# Tuning a nanobody against a bacterial Helicase/UvrB N-terminal domain-containing protein

The target is a bacterial protein annotated as containing a Helicase/UvrB N-terminal domain, and the sequence here may be just one domain of it. The site combines a leucine-rich loop with a neighbouring helix and strand.

Target sequence: MKSTKRIDKVIIVINEAHLLLTEQQEIIKNKFNNKHYDYENLSVPMGGWNLEQMEDEVQKIKNDPHCNHVVFVSPIPYMIKRLSYISGYAHIDHCRLANGPLVGNNTFVYVFHNDKREKKELPNGKIIQAIAKTGWQLV

Starting nanobody: QVQLQESGGGLVQAGGSLRLSCAASGSTSGIEQMGWYRQAPGKQRELVAVIQGEFISYADSVKGRFTISRDNAKNTVYLQMDSLRPEDTAVYYCNAKLSGYGNAAYWGQGTQVTVSS

A model of the two together, with the target as the first chain:
Amino acid sequence: MKSTKRIDKVIIVINEAHLLLTEQQEIIKNKFNNKHYDYENLSVPMGGWNLEQMEDEVQKIKNDPHCNHVVFVSPIPYMIKRLSYISGYAHIDHCRLANGPLVGNNTFVYVFHNDKREKKELPNGKIIQAIAKTGWQLV
Amino acid sequence: QVQLQESGGGLVQAGGSLRLSCAASGSTSGIEQMGWYRQAPGKQRELVAVIQGEFISYADSVKGRFTISRDNAKNTVYLQMDSLRPEDTAVYYCNAKLSGYGNAAYWGQGTQVTVSS
């Protein structure tokens, strides 16, 4: 009989029109070592959220009893600002588990970044620079 | 080119279950995400569930009642719909997104799900 409870959650913030690239999936899996983590996508509507909606999502995350790792694939500056407020010296570098509430900051924010660009030809023949499919870093 | 064929829709009483299937054919090697959207009369199309590898997303309204799964060998996505409610009545569309940014998405023709009281 297994009674292990998951205590960490990885929340992936991604626009519903976008998908995780293969390299991004591998980075997420390696970062969190695929152990005892629940992955949950937070799909951003194509039209986005207004401030009230973004704050509602922030509050859901802050009130979640899990130790939340929030990965922004689709960056949302308001939510990144609201969730990234961490007093580094006042918080440990990981959540602690006890028989009661978690101690310290229970939300950690990560953002995908890519320095690489690649040339891409649009259907109308125009050539643009697009973010490359590889070269992703999770910061 | 990718073709998507939905099946499994129909009429069911509230509280009942249905299982939708969507098979992809054609140039399927680049498909990264598959999933389901739905559109009720007079409403905008909304995401129901999508799956990409281990990464699954559900609309809040269906969490705990619907389960998405995928058979990569068959290029088929499934939606198990349990505890159906009249408000789940809609045309359900299969969607497949290929790797990359932008417009590489394909849609099925849709299958009607009707939940009666």

Numbering runs sequentially along each chain, not by an antibody scheme. All structures and binding effects here, however plausible, are computed rather than measured.

Each candidate carries one or two swaps in the binder and is compared with the baseline, the best design up to that point. Initially, the binder's CDR2 lies against the loop, helix and strand, while CDR1 and CDR3 touch the target's Leu19.

## 1. Glu54Arg

Does Glu54Arg make a better or a worse binder? A worse one, by prediction. Glu54, in CDR2, rests against the target's Lys29, and the swap reverses its charge. The candidate has no dependable pose, so the contacts cannot explain the loss.

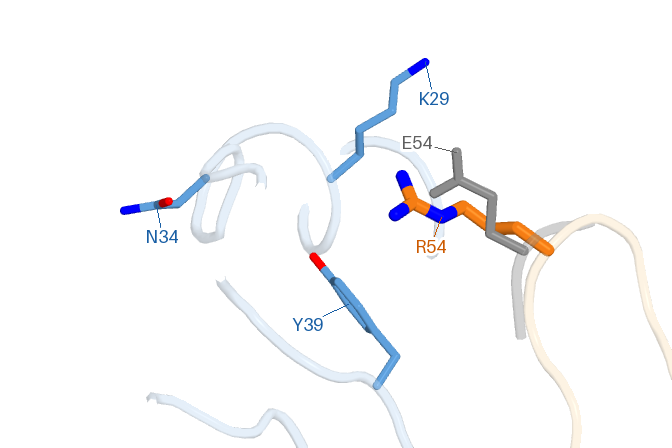
Glu54Arg near the target's Lys29, Asn34 and Tyr39, with the old side chain gray, the new one orange and target residues blue. Here and below, any dashes link polar atoms that lie close in one sampled model; some don't hold up in repeat predictions, and the text doesn't count them.

## 2. Gln52Leu

What consequence does Gln52Leu have for binding? Predicted binding becomes weaker. Gln52, in CDR2, lies against the target's Leu19 and Leu20 and hydrogen-bonds to the Leu20 backbone. The candidate's placement is uncertain, but leucine's side chain cannot make that bond, which probably matters even among greasy neighbours.

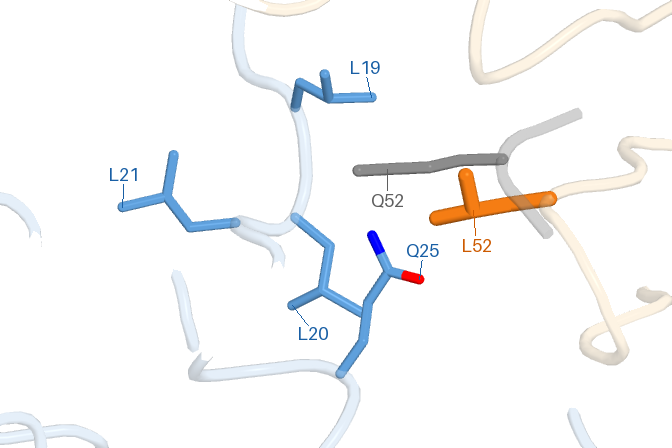
Gln52Leu beside the target's Leu19, Leu20, Leu21 and Gln25.

## 3. Ser57Asn

How does the Ser57Asn candidate bind compared with the baseline? It is expected to bind more weakly. Ser57, in CDR2, touches the target's Asn41 and hydrogen-bonds to its Ser43. No reliable pose emerges, though asparagine may be too long to replace the small hydroxyl.

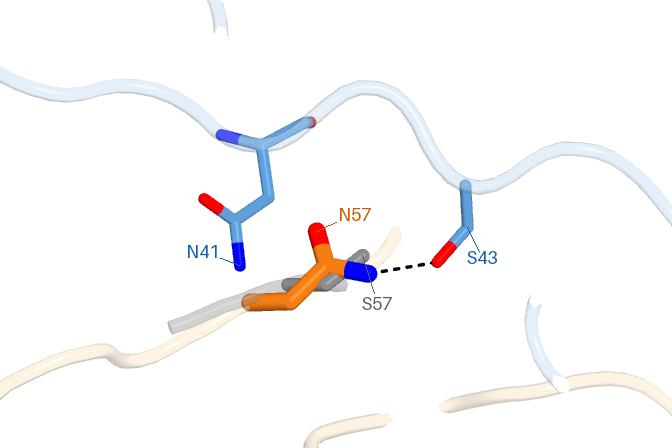
Ser57Asn with the target's Asn41 and Ser43.

## 4. Glu54Gly

Is Glu54Gly good or bad news for binding? Bad news: computed binding suffers. Glycine removes the side chain that meets the target's Lys29 and makes CDR2 more flexible. Either could contribute, but the modelled complex is too uncertain to say.

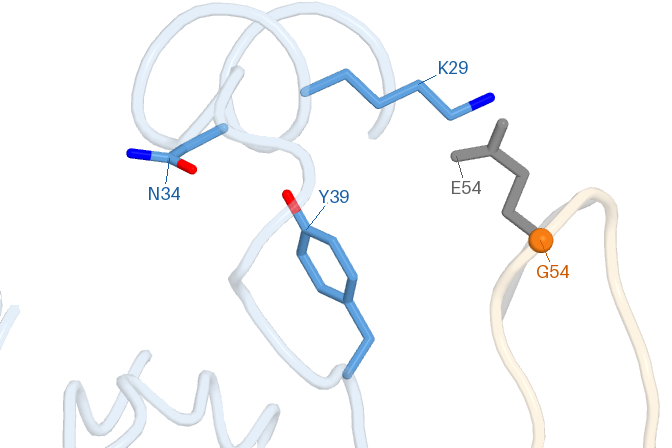
Glu54Gly near the target's Lys29, Asn34 and Tyr39.

## 5. Phe55Met + Lys97Gly

Should Phe55Met + Lys97Gly be adopted or avoided? Avoided, since predicted binding drops. Phe55, in CDR2, nestles among the target's Ile12, Leu20, Gln25, Ile28, Lys29 and Tyr39, while Lys97, in CDR3, leans on Leu19. Trading a rigid ring for a flexible chain and deleting a side chain could both cost packing. The candidate cannot be placed with confidence, and neither swap can be blamed alone.

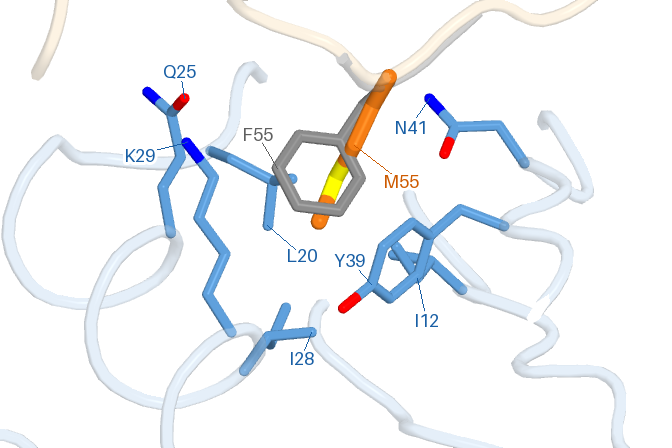
Phe55Met laid onto the baseline's pose, among the target's Ile12, Leu20, Ile28 and Tyr39.

## 6. Phe55Leu + Ile56Glu

Does Phe55Leu + Ile56Glu do anything to binding? Yes, it weakens it in the prediction. Ile56, also in CDR2, only grazes the target's Glu40 and Asn41. Leucine may underfill the Phe55 pocket, and a new acid might repel the target's Glu40. With paired swaps and an unresolved pose, both ideas are tentative.

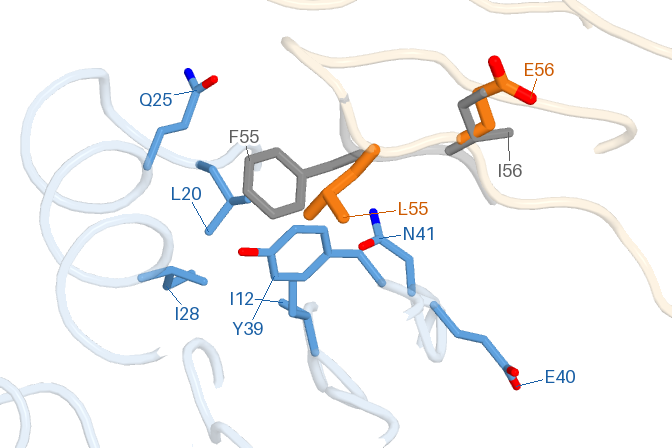
Phe55Leu + Ile56Glu laid onto the baseline's pose, near the target's Leu20, Tyr39, Glu40 and Asn41.

## 7. Leu98Val

Does Leu98Val make a better or a worse binder? A better one, by prediction. This CDR3 position only brushes the target's Leu19, before and after. Elsewhere, the binder's Tyr101 gains contact with the target's Lys120, and Phe55 loses contact with Lys29. The smaller, branched valine may act indirectly by changing how CDR3 sits. Val98 joins the baseline.

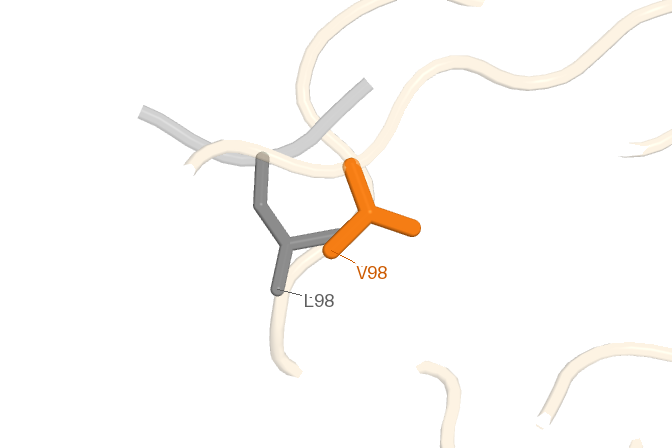
Leu98Val, with no target residue close enough to be drawn.

## 8. Phe55Leu

What consequence does Phe55Leu have on its own? Predicted binding becomes much weaker, with no trustworthy pose. In the baseline, the ring sits among the target's Ile12, Leu20, Gln25, Ile28 and Tyr39. Leucine is hydrophobic too, so this largely nonpolar pocket seems to need phenylalanine's size and flat shape as well.

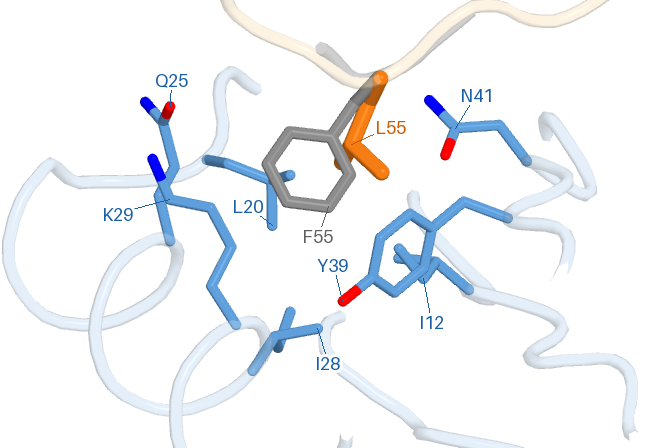
Phe55Leu laid onto the baseline's pose, among the target's Ile12, Leu20, Ile28 and Tyr39.

## 9. Glu54Arg + Ile56Tyr

How does the Glu54Arg + Ile56Tyr candidate bind compared with the baseline? It is expected to bind far more tightly. Glu54 and Ile56 have only glancing contacts. Arg54 instead rests against the target's Lys35, hydrogen-bonds to the backbone of Asn34, Lys35 and Tyr37, and makes a main-chain bond with Tyr39. Tyr56 lies along the target's Asp38, Tyr39 and Glu40, making main-chain bonds with Tyr39 and Asn41.

CDR2 thus appears to pair with the target's strand as at the edge of a β-sheet. The gain comes despite the binder's Asp60 nearing the like-charged Glu57 of the target. Glu54Arg alone fares worse in the starting design, so its value seems to depend on Tyr56, Val98 or both. Both swaps join the baseline.

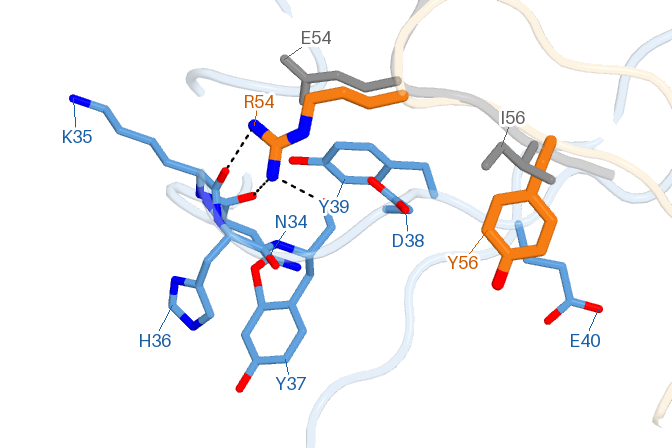
Glu54Arg + Ile56Tyr along the target's Asn34 to Glu40.

## 10. Tyr56Asn

Is Tyr56Asn good or bad news for binding? Very bad news: computed binding falls sharply, and the pose becomes doubtful. Asparagine has the same backbone groups for bonding to the target's Tyr39 and Asn41, so the side chain evidently matters. The ring probably supports the pairing by covering Asp38 to Glu40, and tyrosine also favors strand geometry more than asparagine does.

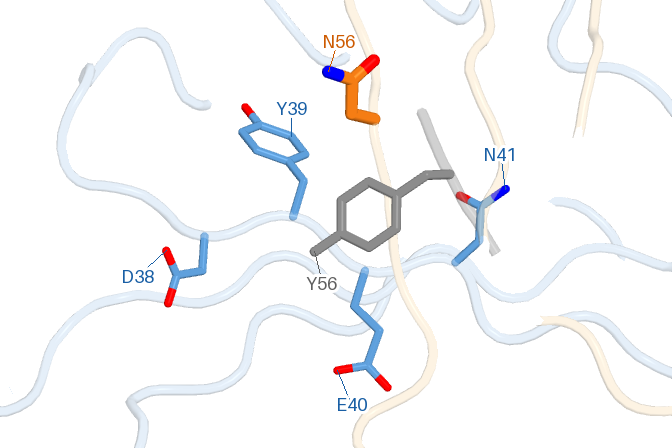
Tyr56Asn beside the target's Asp38, Tyr39, Glu40 and Asn41.

## 11. Phe55Trp + Asn103Gln

Should Phe55Trp + Asn103Gln be adopted or avoided? Avoided, since predicted binding drops steeply. Tryptophan may be too bulky for the target's pocket around Ile12, Leu20 and Ile28. Glutamine lengthens a CDR3 side chain that touches the target's Leu19. No credible pose results, and the two effects cannot be separated.

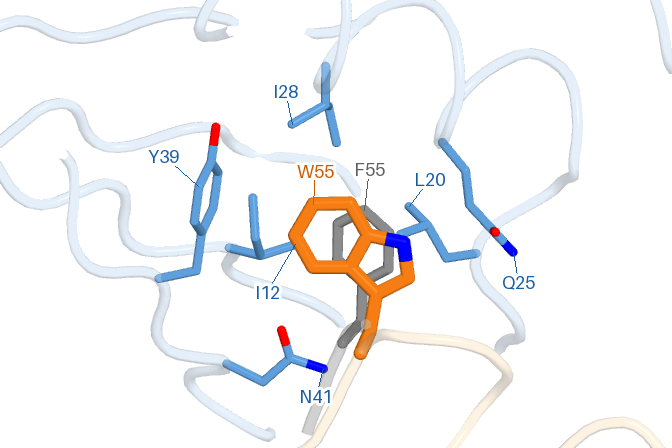
Phe55Trp among the target's Ile12, Leu20, Gln25, Ile28 and Tyr39.

## 12. Phe55Tyr

Does Phe55Tyr do anything to binding? Yes, it greatly weakens it in the prediction, leaving the binder's placement unsettled. The only addition is a hydroxyl on a ring surrounded by the target's Ile12, Leu20, Gln25, Ile28 and Tyr39. The pocket may lack room for it, or a partner to compensate for burying it.

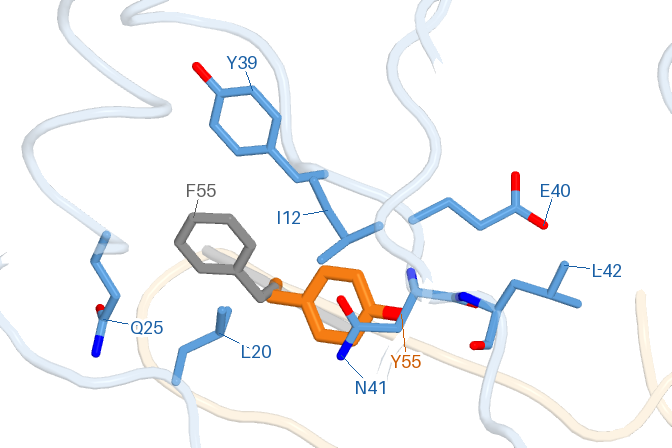
Phe55Tyr laid onto the baseline's pose, near the target's Ile12, Leu20, Gln25 and Tyr39.

## 13. Arg54Asp + Asn103Trp

Does Arg54Asp + Asn103Trp make a better or a worse binder? A far worse one, by prediction. Asp54 forms a salt bridge with the target's Lys29 but gives up arginine's bonds to the backbone of Asn34, Lys35, Tyr37 and Tyr39. Trp103 keeps contact with the target's Leu19, touches Ala17 and hydrogen-bonds to its backbone. Meanwhile, the binder's Tyr101 parts from the target's Leu122 and Pro123. The new contacts apparently do not repay the lost ones, though neither swap is isolated.

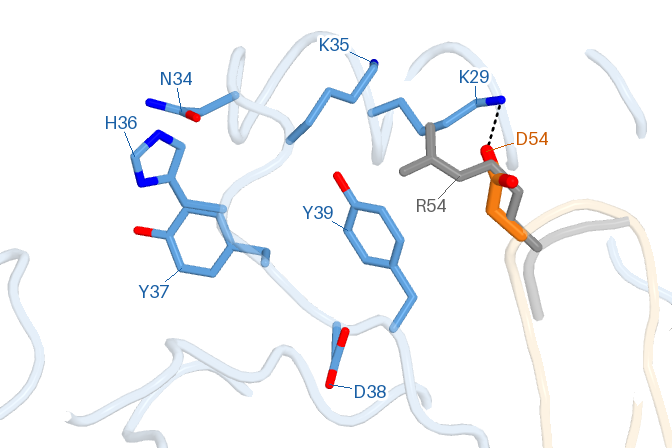
Arg54Asp with the target's Lys29 and Asn34 to Tyr39.

## 14. Ser57Asp + Tyr101Trp

What consequence does Ser57Asp + Tyr101Trp have for binding? Predicted binding becomes much weaker. In the baseline, Ser57 hydrogen-bonds to the target's Asn41 and Ser43, and Tyr101 lies against Lys120, Leu122 and Pro123. Aspartate adds charge and lacks serine's donor hydroxyl, while tryptophan needs more room. Either could be responsible, and the pose is too unreliable to decide.

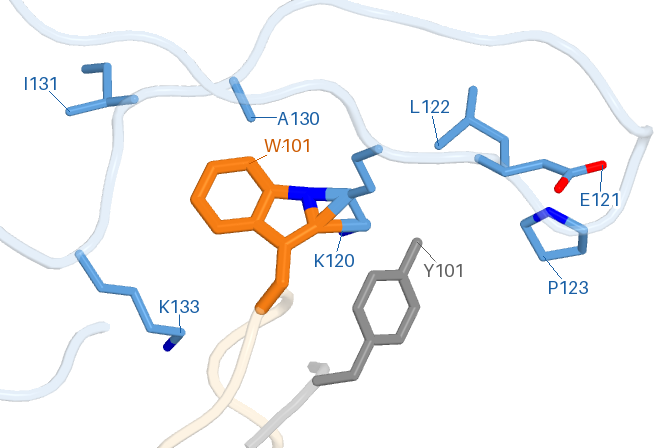
Tyr101Trp near the target's Lys120, Leu122 and Pro123.

## 15. Ser99Met

How does the Ser99Met candidate bind compared with the baseline? It is expected to bind more tightly. Ser99, in CDR3, scarcely reaches the target's Leu19, whereas methionine settles against both Leu19 and Leu21. A long, flexible, nonpolar side chain plausibly suits these leucines better than a short polar one. The binder's framework Leu47 also gains contact with the target's Glu16. Met99 joins the baseline.

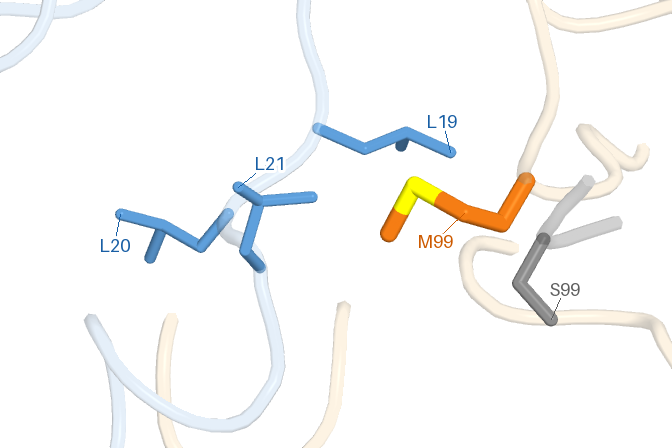
Ser99Met beside the target's Leu19, Leu20 and Leu21.

## 16. Arg54Lys

Is Arg54Lys good or bad news for binding? Very bad news: computed binding suffers badly. In this baseline, Arg54 rests against the target's Tyr37, hydrogen-bonds to its backbone and makes a main-chain bond with Tyr39. Lys54 merely skims Tyr39, and the binder's Tyr56 loses both its Asp38 contact and its main-chain bond with Tyr39. Positive charge alone is not enough, so arginine's reach and broad hydrogen-bonding head probably help hold the pairing in place.

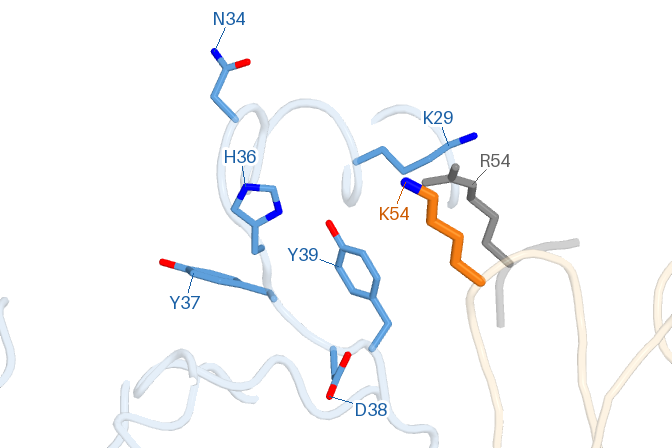
Arg54Lys near the target's Asn34, Tyr37, Asp38 and Tyr39.

## 17. Arg54Leu

Should Arg54Leu be adopted or avoided? Avoided, since predicted binding drops heavily. Leucine fits against the target's Lys29, Asn34 and Tyr39, but the bonds from position 54 to the Tyr37 and Tyr39 backbone disappear. The binder's Tyr56 gains a hydrogen bond to the target's Asp38, while Leu47 loses contact with Glu16. Nonpolar contact seems a poor substitute for arginine's hold on the backbone.

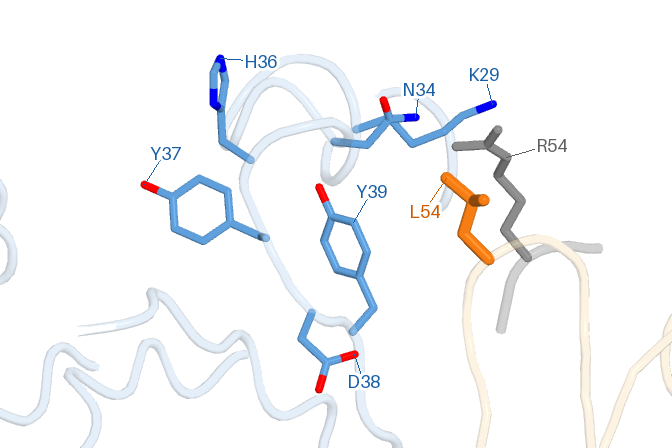
Arg54Leu among the target's Lys29, Asn34, Tyr37 and Tyr39.

## 18. Tyr56Asn + Tyr101Phe

Does Tyr56Asn + Tyr101Phe do anything to binding? Yes, it severely weakens it in the prediction, and no firm pose emerges. Asparagine removes the ring covering the target's Asp38 to Glu40. Phenylalanine strips the hydroxyl from Tyr101, which now lies against the target's Leu122 and Ile128. Tyr56Asn alone causes a large predicted loss in an earlier baseline, so this result says little about Tyr101Phe.

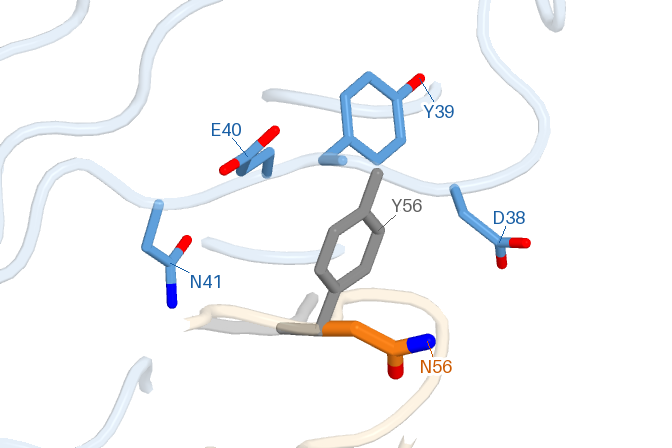
Tyr56Asn laid onto the baseline's pose, beside the target's Asp38 to Asn41.

## The resulting design

The best design overall is candidate 15, carrying Glu54Arg + Ile56Tyr + Leu98Val + Ser99Met. It is predicted to bind far better than the starting nanobody, although its modelled interface is only moderately certain.

Final sequence: QVQLQESGGGLVQAGGSLRLSCAASGSTSGIEQMGWYRQAPGKQRELVAVIQGRFYSYADSVKGRFTISRDNAKNTVYLQMDSLRPEDTAVYYCNAKVMGYGNAAYWGQGTQVTVSS

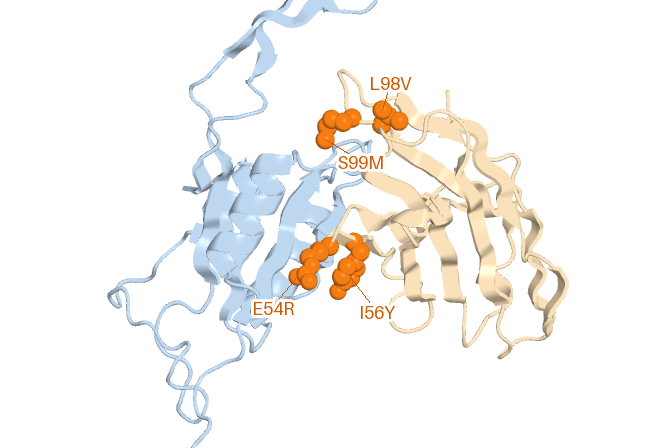
The whole final complex, with the target pale blue, the binder pale orange and the side chains that differ from the start as orange spheres.

## What this target wants from a binder

The predictions favor a CDR2 that fills the pocket and pairs with the neighbouring strand. Phenylalanine at binder position 55 suits the target's Ile12, Leu20, Ile28 and Tyr39. Arg54 and Tyr56 are favored together, with arginine bonding to the target's backbone and tyrosine covering Asp38 to Glu40. On either side, Gln52 supplies a hydrogen bond to the Leu20 backbone, and small, polar Ser57 supplies one to Asn41.

In CDR3, the predictions favor nonpolar reach at position 99, toward the target's Leu19 and Leu21, and valine at 98, probably for loop shape. The binder's Glu32, Gln33, Lys97 and Asn103 also surround Leu19, and Tyr101 meets Leu122 and Ile128. Framework Asp60 and Lys63 form salt bridges with the target's Lys60 and Glu40. None of these supporting residues is tested alone.

The predictions argue against shrinking, enlarging or hydroxylating Phe55, against leucine at 52 and asparagine at 56 or 57, and against replacing Arg54, even with lysine, once Tyr56 is present. A new salt bridge or nonpolar contact is unlikely to pay here if it costs hydrogen bonds to the target's backbone.